Designing a nanobody against NLRP10

The target is human NACHT, LRR and PYD domains-containing protein 10 (NLRP10): SLVVLQGSAGTGKTTLARKMVLDWATGTLYPGRFDYVFYVSCKEVVLLLESKLEQLLFWCCGDNQAPVTEILRQPERLLFILDGFDELQRPFEEKLKKRGLSPKESLLHLLIRRHTLPTCSLLITTRPLALRNLEPLLKQARHVHILGFSEEERARYFSSYFTDEKQADRAFDIVQKNDILYKACQVPGICWVVCSWLQGQMERGKVVLETPRNSTDIFMAYVSTFLPPDDDGGCSELSRHRVLRSLCSLAAEGIQHQRFLFEEAELRKHNLDGPRLAAFLSSNDYQLGLAIKKFYSFRHISFQDFFHAMSYLVKEDQ

The starting nanobody, numbered sequentially along its chain, is: EVQLVESGGGLVQPGGSLRLSCAASGFTFSYYAMAWYRQAPGKGRELVAGITSEGYTSYADSVKGRFTISRDNAKNTLYLQMNSLRPEDTAVYYCAAQRSGFYTWGTPDYWGQGTLVTVSS

Predicted complex (target, then binder):
């Protein structure tokens, strides 16, 4: 069977996908249905050098000695979770062209079109904006929509986010007093930004006097809290504006080219120091052949979307 | 319970050699990429060398050609052979382990307690 799990940015699609893998592993989800469950991050698939099923399995297992023959003996007992179809990077298709392969020959497209392992189960997570690209590949799919946090789930999120119960209570009280902000926290990605912002304010000893009233204000409050000061003590305000413009430029270039992983060289092109910007960018090292390369991504896809949108506002003013 | 226990640190003269070991338990060693980090007084931790579960290695520029990382999956042990030691190599050396569905070097999942290496005349 094939299920498409859709929802706006930040609605917890990745968290749900990872939780499903854990719940399957503990025996509480789909007991006895699947011999193997494979999690595939679509934004990271561009790093797979070969479009072979064996390589995908080695990738998912983290082990070149995975028992591929045994795994593939009963394909109907396999589940592939393809997380973030909307984050499948366009350079991946260009990479395939360099090797003489068309996008139709890519492993992910062959899996989705049911040409490879047609009896396996697929779960695909995506934002709705990518459905135009996904639907032509589907034969029969169930569609499930993720709507966000209930009021009880929001309360639990605040309680679990803060290690100190008093901090959690103060933060939740602040949010509950602003009906618009409280409703915005229905979106888990926004809820995370709000919690991170409030935690940062509390750690800096600041008192929250006014709360943001919309998504843009929420992200701006986060940016204002975590954008680092200039190390040299010079024109720190000018340096902060430059870094902000550079983040906007990186995000806009990424969206324009459908790129979500960035090399260190790309950060340097935009005059960004990745380690100093950990509040906005996360990093991982990847083994690519004999080389180890560091790649960065925005901590949440919502940041990339936010900075991209901000870049249009700057351009519009000019 | 996961444990990473470093050994082999000590005092050595400049130009000398040391071999560090890290005994691992509480997880399937062969599924993890392993690394050595070091922390000099007053500085942050820095990656010195890493080795994937498949045996591919990476080195910081400051130690390239002088240090050799290796692993023995049968003994669940990680090694660092340090040759041509310099006073600036003085630091606490930490063993670290990371699991991923990729050949990746992110933030380590587990850390050892560290072993002190002092290089002085």

All structures and outcomes here are computed predictions about the interface, not measurements.

Problem 1. The starting binder has no reliable pose, so its CDR3 residues T107 and D109 have no assignable contacts. Does T107->Y + D109->R disrupt association with the target?

Solution. No, predicted association is greatly promoted, and this variant becomes the template, the design on which further changes are made. Y107 rests against target Y36, C61 and Q65, and R109 against target G62. The broad aromatic ring may anchor the loop, though the charge reversal could also contribute.

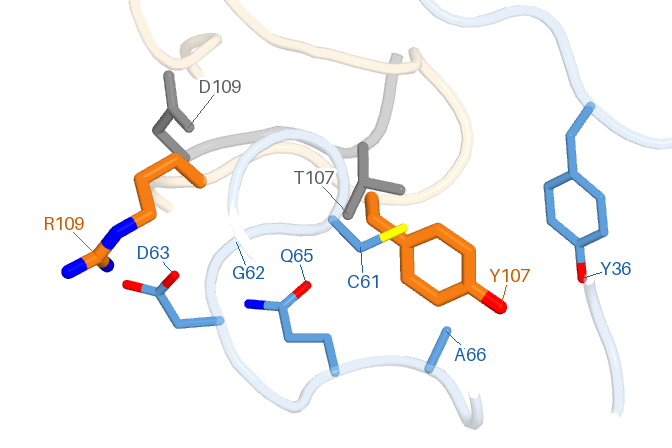
T107->Y + D109->R near target Y36, C61, G62 and Q65, with the old binder laid onto the new pose, old side chains gray, new ones orange and target residues blue. Here and below, any dashes link polar atoms that lie close in one sampled model; the description keeps to bonds found in a majority of the models.

Problem 2. Y59, in CDR2, only grazes target T26 and T28. Does the Y59->S variant bind less well than the template?

Solution. No, it is predicted to bind about as well, and the template stays. S59 still brushes target T26. Binder L47 leaves that residue, while binder T28 and Y31 gain hydrogen bonds elsewhere. The ring at 59 seems dispensable.

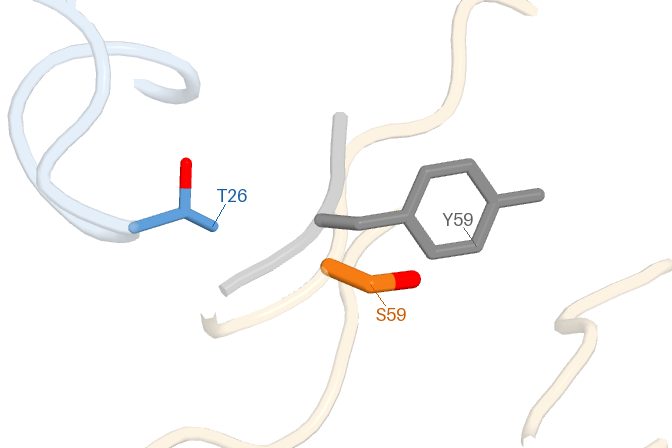
Y59->S beside target T26.

Problem 3. Y31, in CDR1, lies against target S282 and hydrogen-bonds to target R299. Y107 contacts target Y36, C61 and Q65, and R109 meets target G62. What does Y31->H + Y107->R + R109->D do to the strength of the complex?

Solution. It weakens the modelled complex and is dropped. H31 touches target A278, S282 and R299, bonding to the A278 backbone. R107 meets target C61 and P67 but misses Y36, and D109 hardly reaches target G62. Lost aromatic packing is a plausible cause, although no change is isolated.

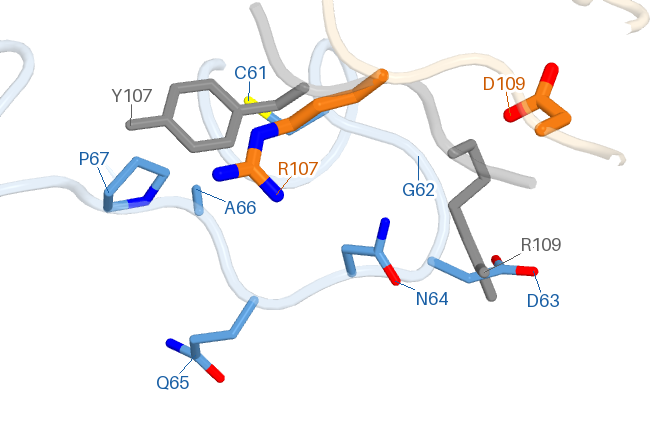
Y107->R + R109->D near target C61, G62 and P67.

Problem 4. Y31 contacts target S282 and R299, whereas Q98, in CDR3, has no stable partner. Is Y31->H + Q98->E a gain-of-affinity change?

Solution. No, predicted affinity falls slightly, so the template stands. H31 keeps target S282 but loses the bond to R299, and E98 stays unengaged. Either the missing bond or the added charge might explain the dip.

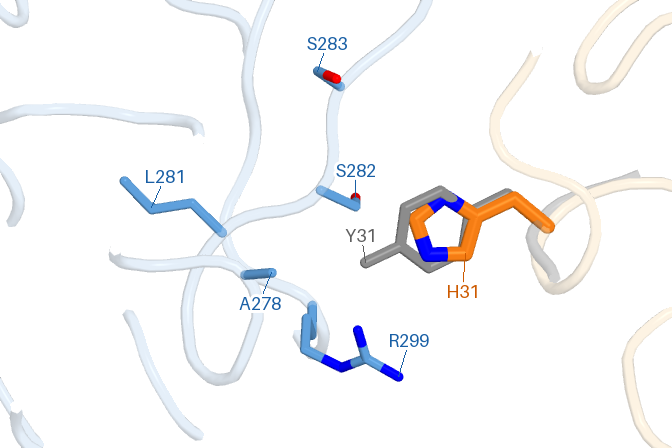
Y31->H near target S282 and R299.

Problem 5. Y31 still meets target S282 and R299, and Y110, in CDR3, makes no lasting contact. Rate Y31->H + Y110->H: helps, hurts, or neutral?

Solution. Neutral in the prediction, and the template is unchanged. Neither histidine holds the target. Binder S100 loses a hydrogen bond to target N284, but Y107 gains a backbone bond with target G62, and R109 trades that glycine for a salt bridge with target D63. Gains and losses may cancel.

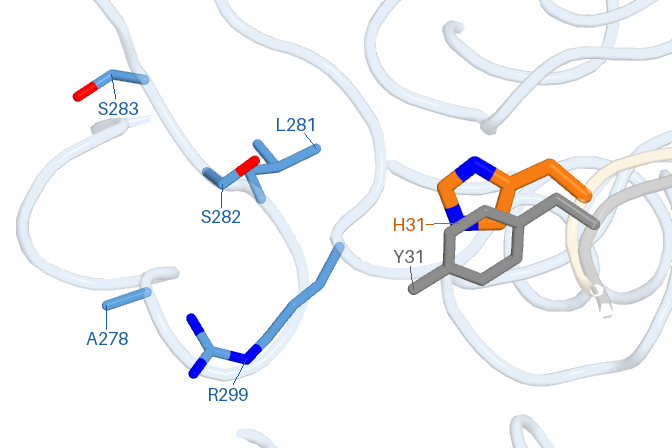
Y31->H with target A278, S282 and R299.

Problem 6. Y31->E replaces the ring that contacts target S282 and R299 with an acidic side chain. In deciding which design to keep, should we expect this variant to bind worse than the template?

Solution. No, it is expected to bind slightly better, and it becomes the template. E31 stays against target S282 without bonding to R299, and binder R109 slips off target G62. These contacts do not explain the gain.

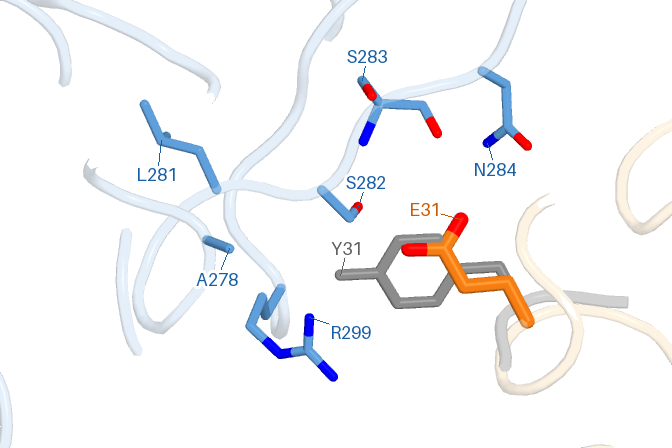
Y31->E near target S282, N284 and R299.

Problem 7. E31 touches target S282. In CDR3, S100 skims target R18, Y39, E44 and N284, and Y110 has no steady partner. Does E31->H + S100->M + Y110->H disrupt association?

Solution. Probably yes, by prediction, so the template is retained. H31 hydrogen-bonds to target N284 and the S283 backbone, M100 leans on target N284, and H110 remains free. Binder R109 also gains contacts with target G62 and Q287. Methionine may suit these polar surroundings poorly, but the contacts show no clear cause.

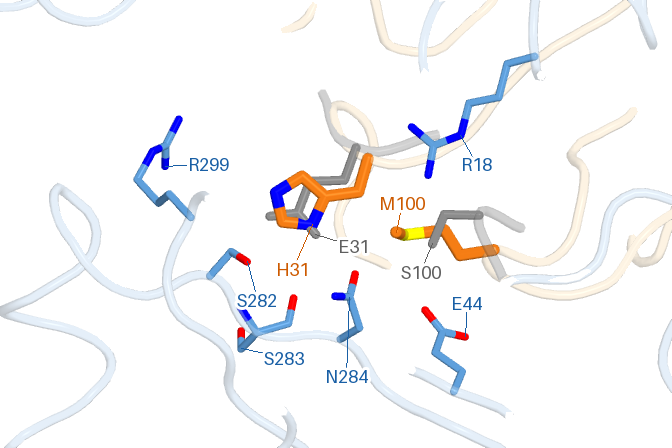
E31->H + S100->M among target R18, E44, S283 and N284.

Problem 8. Again E31 rests on target S282, and S100 lightly touches target R18, Y39, E44 and N284. Does the E31->N + S100->E variant bind less well than the template?

Solution. No, computed binding is about equal, and the template stays. N31 bonds to target S283 and N284. E100 forms a salt bridge and a backbone hydrogen bond with target R18, and binder R99 pairs with target E44. However, binder E54 loses its own bridge to target R18, so one glutamate may simply replace another.

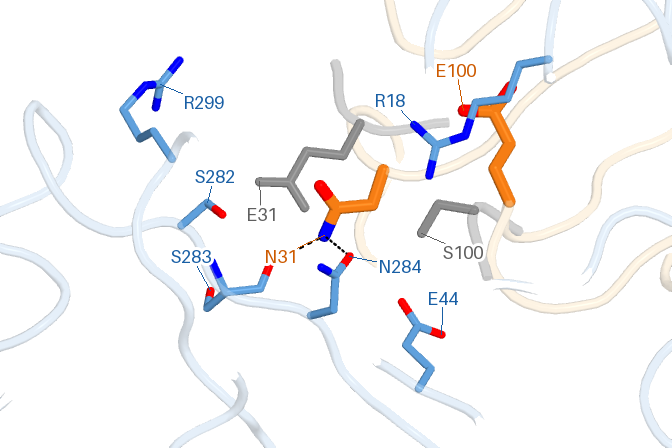
E31->N + S100->E among target R18, E44, S283 and N284.

Problem 9. In the template's CDR3, S100 brushes target R18 and nearby residues, G106 has no stable contact, and Y107 now rests only on target C61. What does S100->E + G106->N + Y107->F do to the strength of the complex?

Solution. It strengthens the predicted complex, and all three changes enter the template. E100 takes over the salt bridge to target R18 from binder E54. N106 fits against target W24 and Y36 and bonds to the D35 backbone, while F107 nestles against target Y36, C61 and P67. Binder E31 and R99 gain bridges to target R299 and E44, respectively. Since S100->E brought no net gain in trial 8, fuller packing at 106 and 107 is a likely reason, though no single change can be credited.

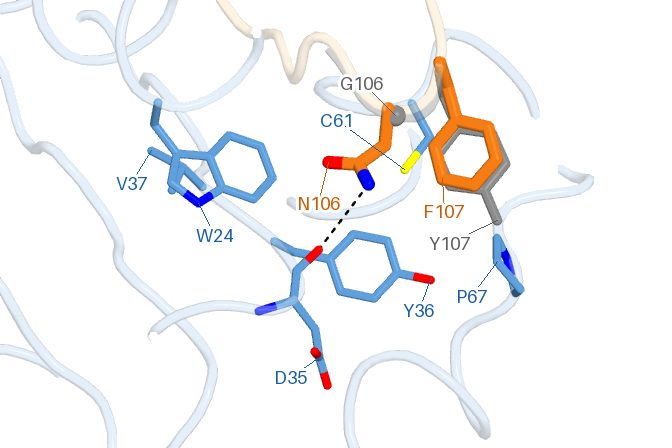
G106->N + Y107->F near target W24, D35, Y36, C61 and P67.

Problem 10. In CDR1, S30 grazes target R299 and E31 forms a salt bridge with it. E54, in CDR2, touches and hydrogen-bonds to target T15. Is S30->D + E31->N + E54->G a gain-of-affinity change?

Solution. No, predicted affinity is essentially unchanged, and the template stands. D30 and G54 make no lasting contact, and N31 bonds to the backbone of target S283. The lost polar contacts may be worth little, as is common where water competes for them.

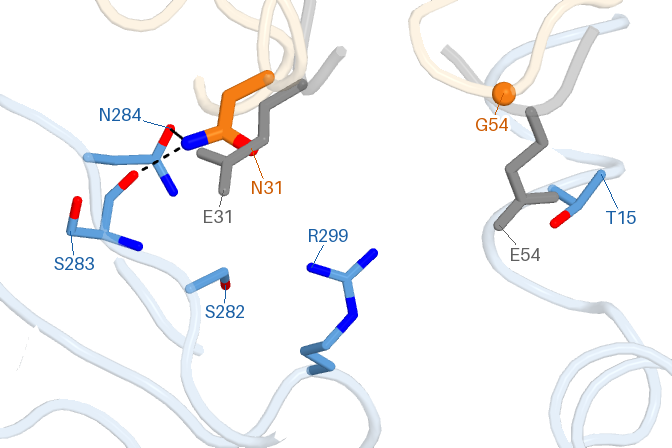
E31->N + E54->G with target T15, S283 and R299.

Problem 11. E31 pairs with target R299, and Y56, in CDR2, lies against target K19 and D23, hydrogen-bonding to the latter. Does E31->N + Y56->S help, hurt, or leave binding alone?

Solution. It is predicted to be neutral and is not carried forward. N31 merely brushes target S283 and N284, and S56 keeps only target K19. Binder T52, T57 and S58 gain contacts with target R18, K19 and D23, respectively, so CDR2 may compensate for the missing ring.

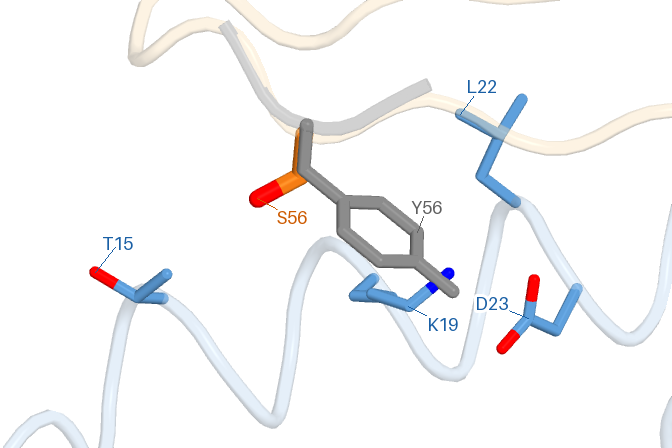
Y56->S beside target K19 and D23.

Problem 12. E54 bonds to target T15, and F107 sits against target Y36, C61 and P67. Should the E54->Q + F107->Y variant bind worse than the template?

Solution. No, its expected binding is about the same, and the template is kept. Q54 preserves the bond to target T15, which apparently needs no charge. Y107 keeps target C61 and P67 but loses Y36, and binder E31 and E100 lose their salt bridges. The contacts leave unexplained why this costs so little.

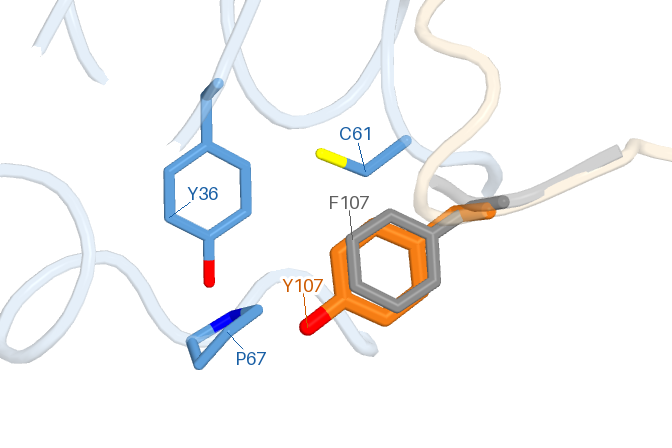
F107->Y beside target Y36, C61 and P67.

Problem 13. T52, in CDR2, just reaches target R18 and L22. Does T52->F disrupt association?

Solution. No, modelled association is about the same, and the template remains. F52 packs against both residues, but binder E31, L47 and E54 lose interactions with target R299, T26 and T15, respectively. The larger ring may shift the binder enough to offset its own packing.

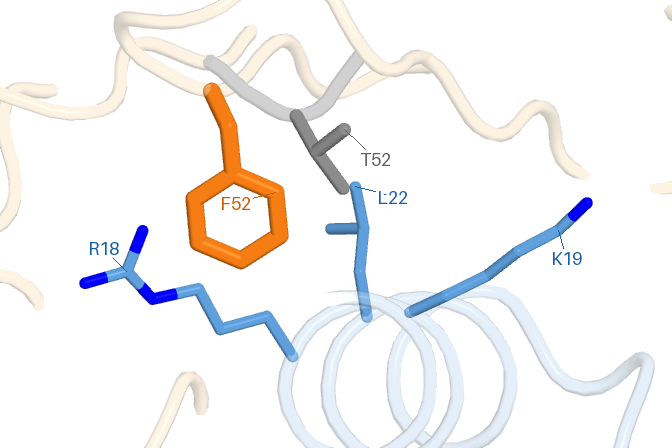
T52->F near target R18, K19 and L22.

Problem 14. S30 skims target R299, E31 bridges to it, and F107 contacts target Y36, C61 and P67. Does the S30->D + E31->N + F107->Y variant bind less well than the template?

Solution. Yes, slightly less well in the prediction, so it is set aside. D30 has no steady partner, N31 exchanges the salt bridge for a bond to the target S283 backbone, and Y107 retains only target C61. Each change appeared in a neutral trial, so small losses may be adding up.

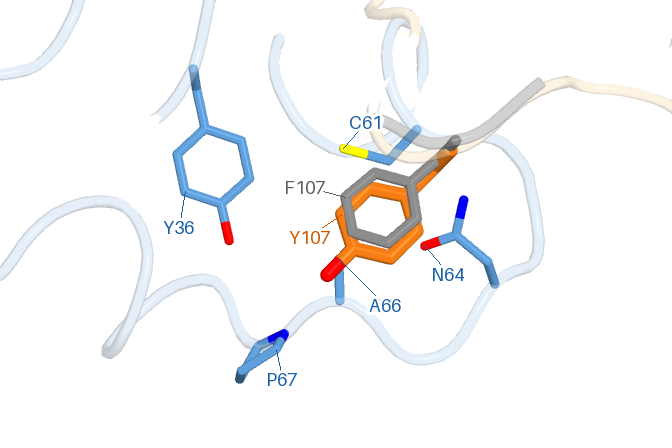
F107->Y with target Y36, C61 and P67.

The best design overall comes from trial 9. It carries Y31->E + S100->E + G106->N + T107->F + D109->R, has a confidently modelled interface, and is predicted to bind far better than the start.

Its sequence is: EVQLVESGGGLVQPGGSLRLSCAASGFTFSEYAMAWYRQAPGKGRELVAGITSEGYTSYADSVKGRFTISRDNAKNTLYLQMNSLRPEDTAVYYCAAQREGFYTWNFPRYWGQGTLVTVSS

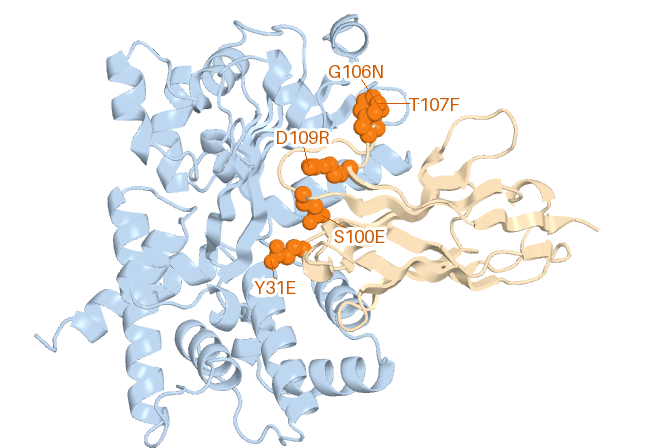
The whole final complex, with the target pale blue, the binder pale orange and side chains that differ from the start as orange spheres.

The predictions favor an interface carried by an aromatic-rich CDR3. Binder F102 sits among target V40, E44, V45, L56, W59 and C60, Y103 against target V21 and Y39, and W105 against target V21, L22 and A25. Binder G101, Y103 and T104 add backbone hydrogen bonds. These positions were never varied, so their importance is inferred from structure. Around them, the favored combination has a positive residue at 99 facing target E44, an acid at 100 facing target R18, an amide at 106 reaching the target D35 backbone, and an aromatic ring at 107 against target Y36, C61 and P67.

Outside CDR3, the predictions slightly prefer glutamate to tyrosine at 31. Binder E54, Y56 and S58 supply hydrogen bonds to target T15, D23 and T26, yet CDR2 tolerates changes at 52, 54, 56 and 59. The choices to avoid, though seen only in combinations, are arginine at 107 with aspartate at 109, and probably methionine at 100.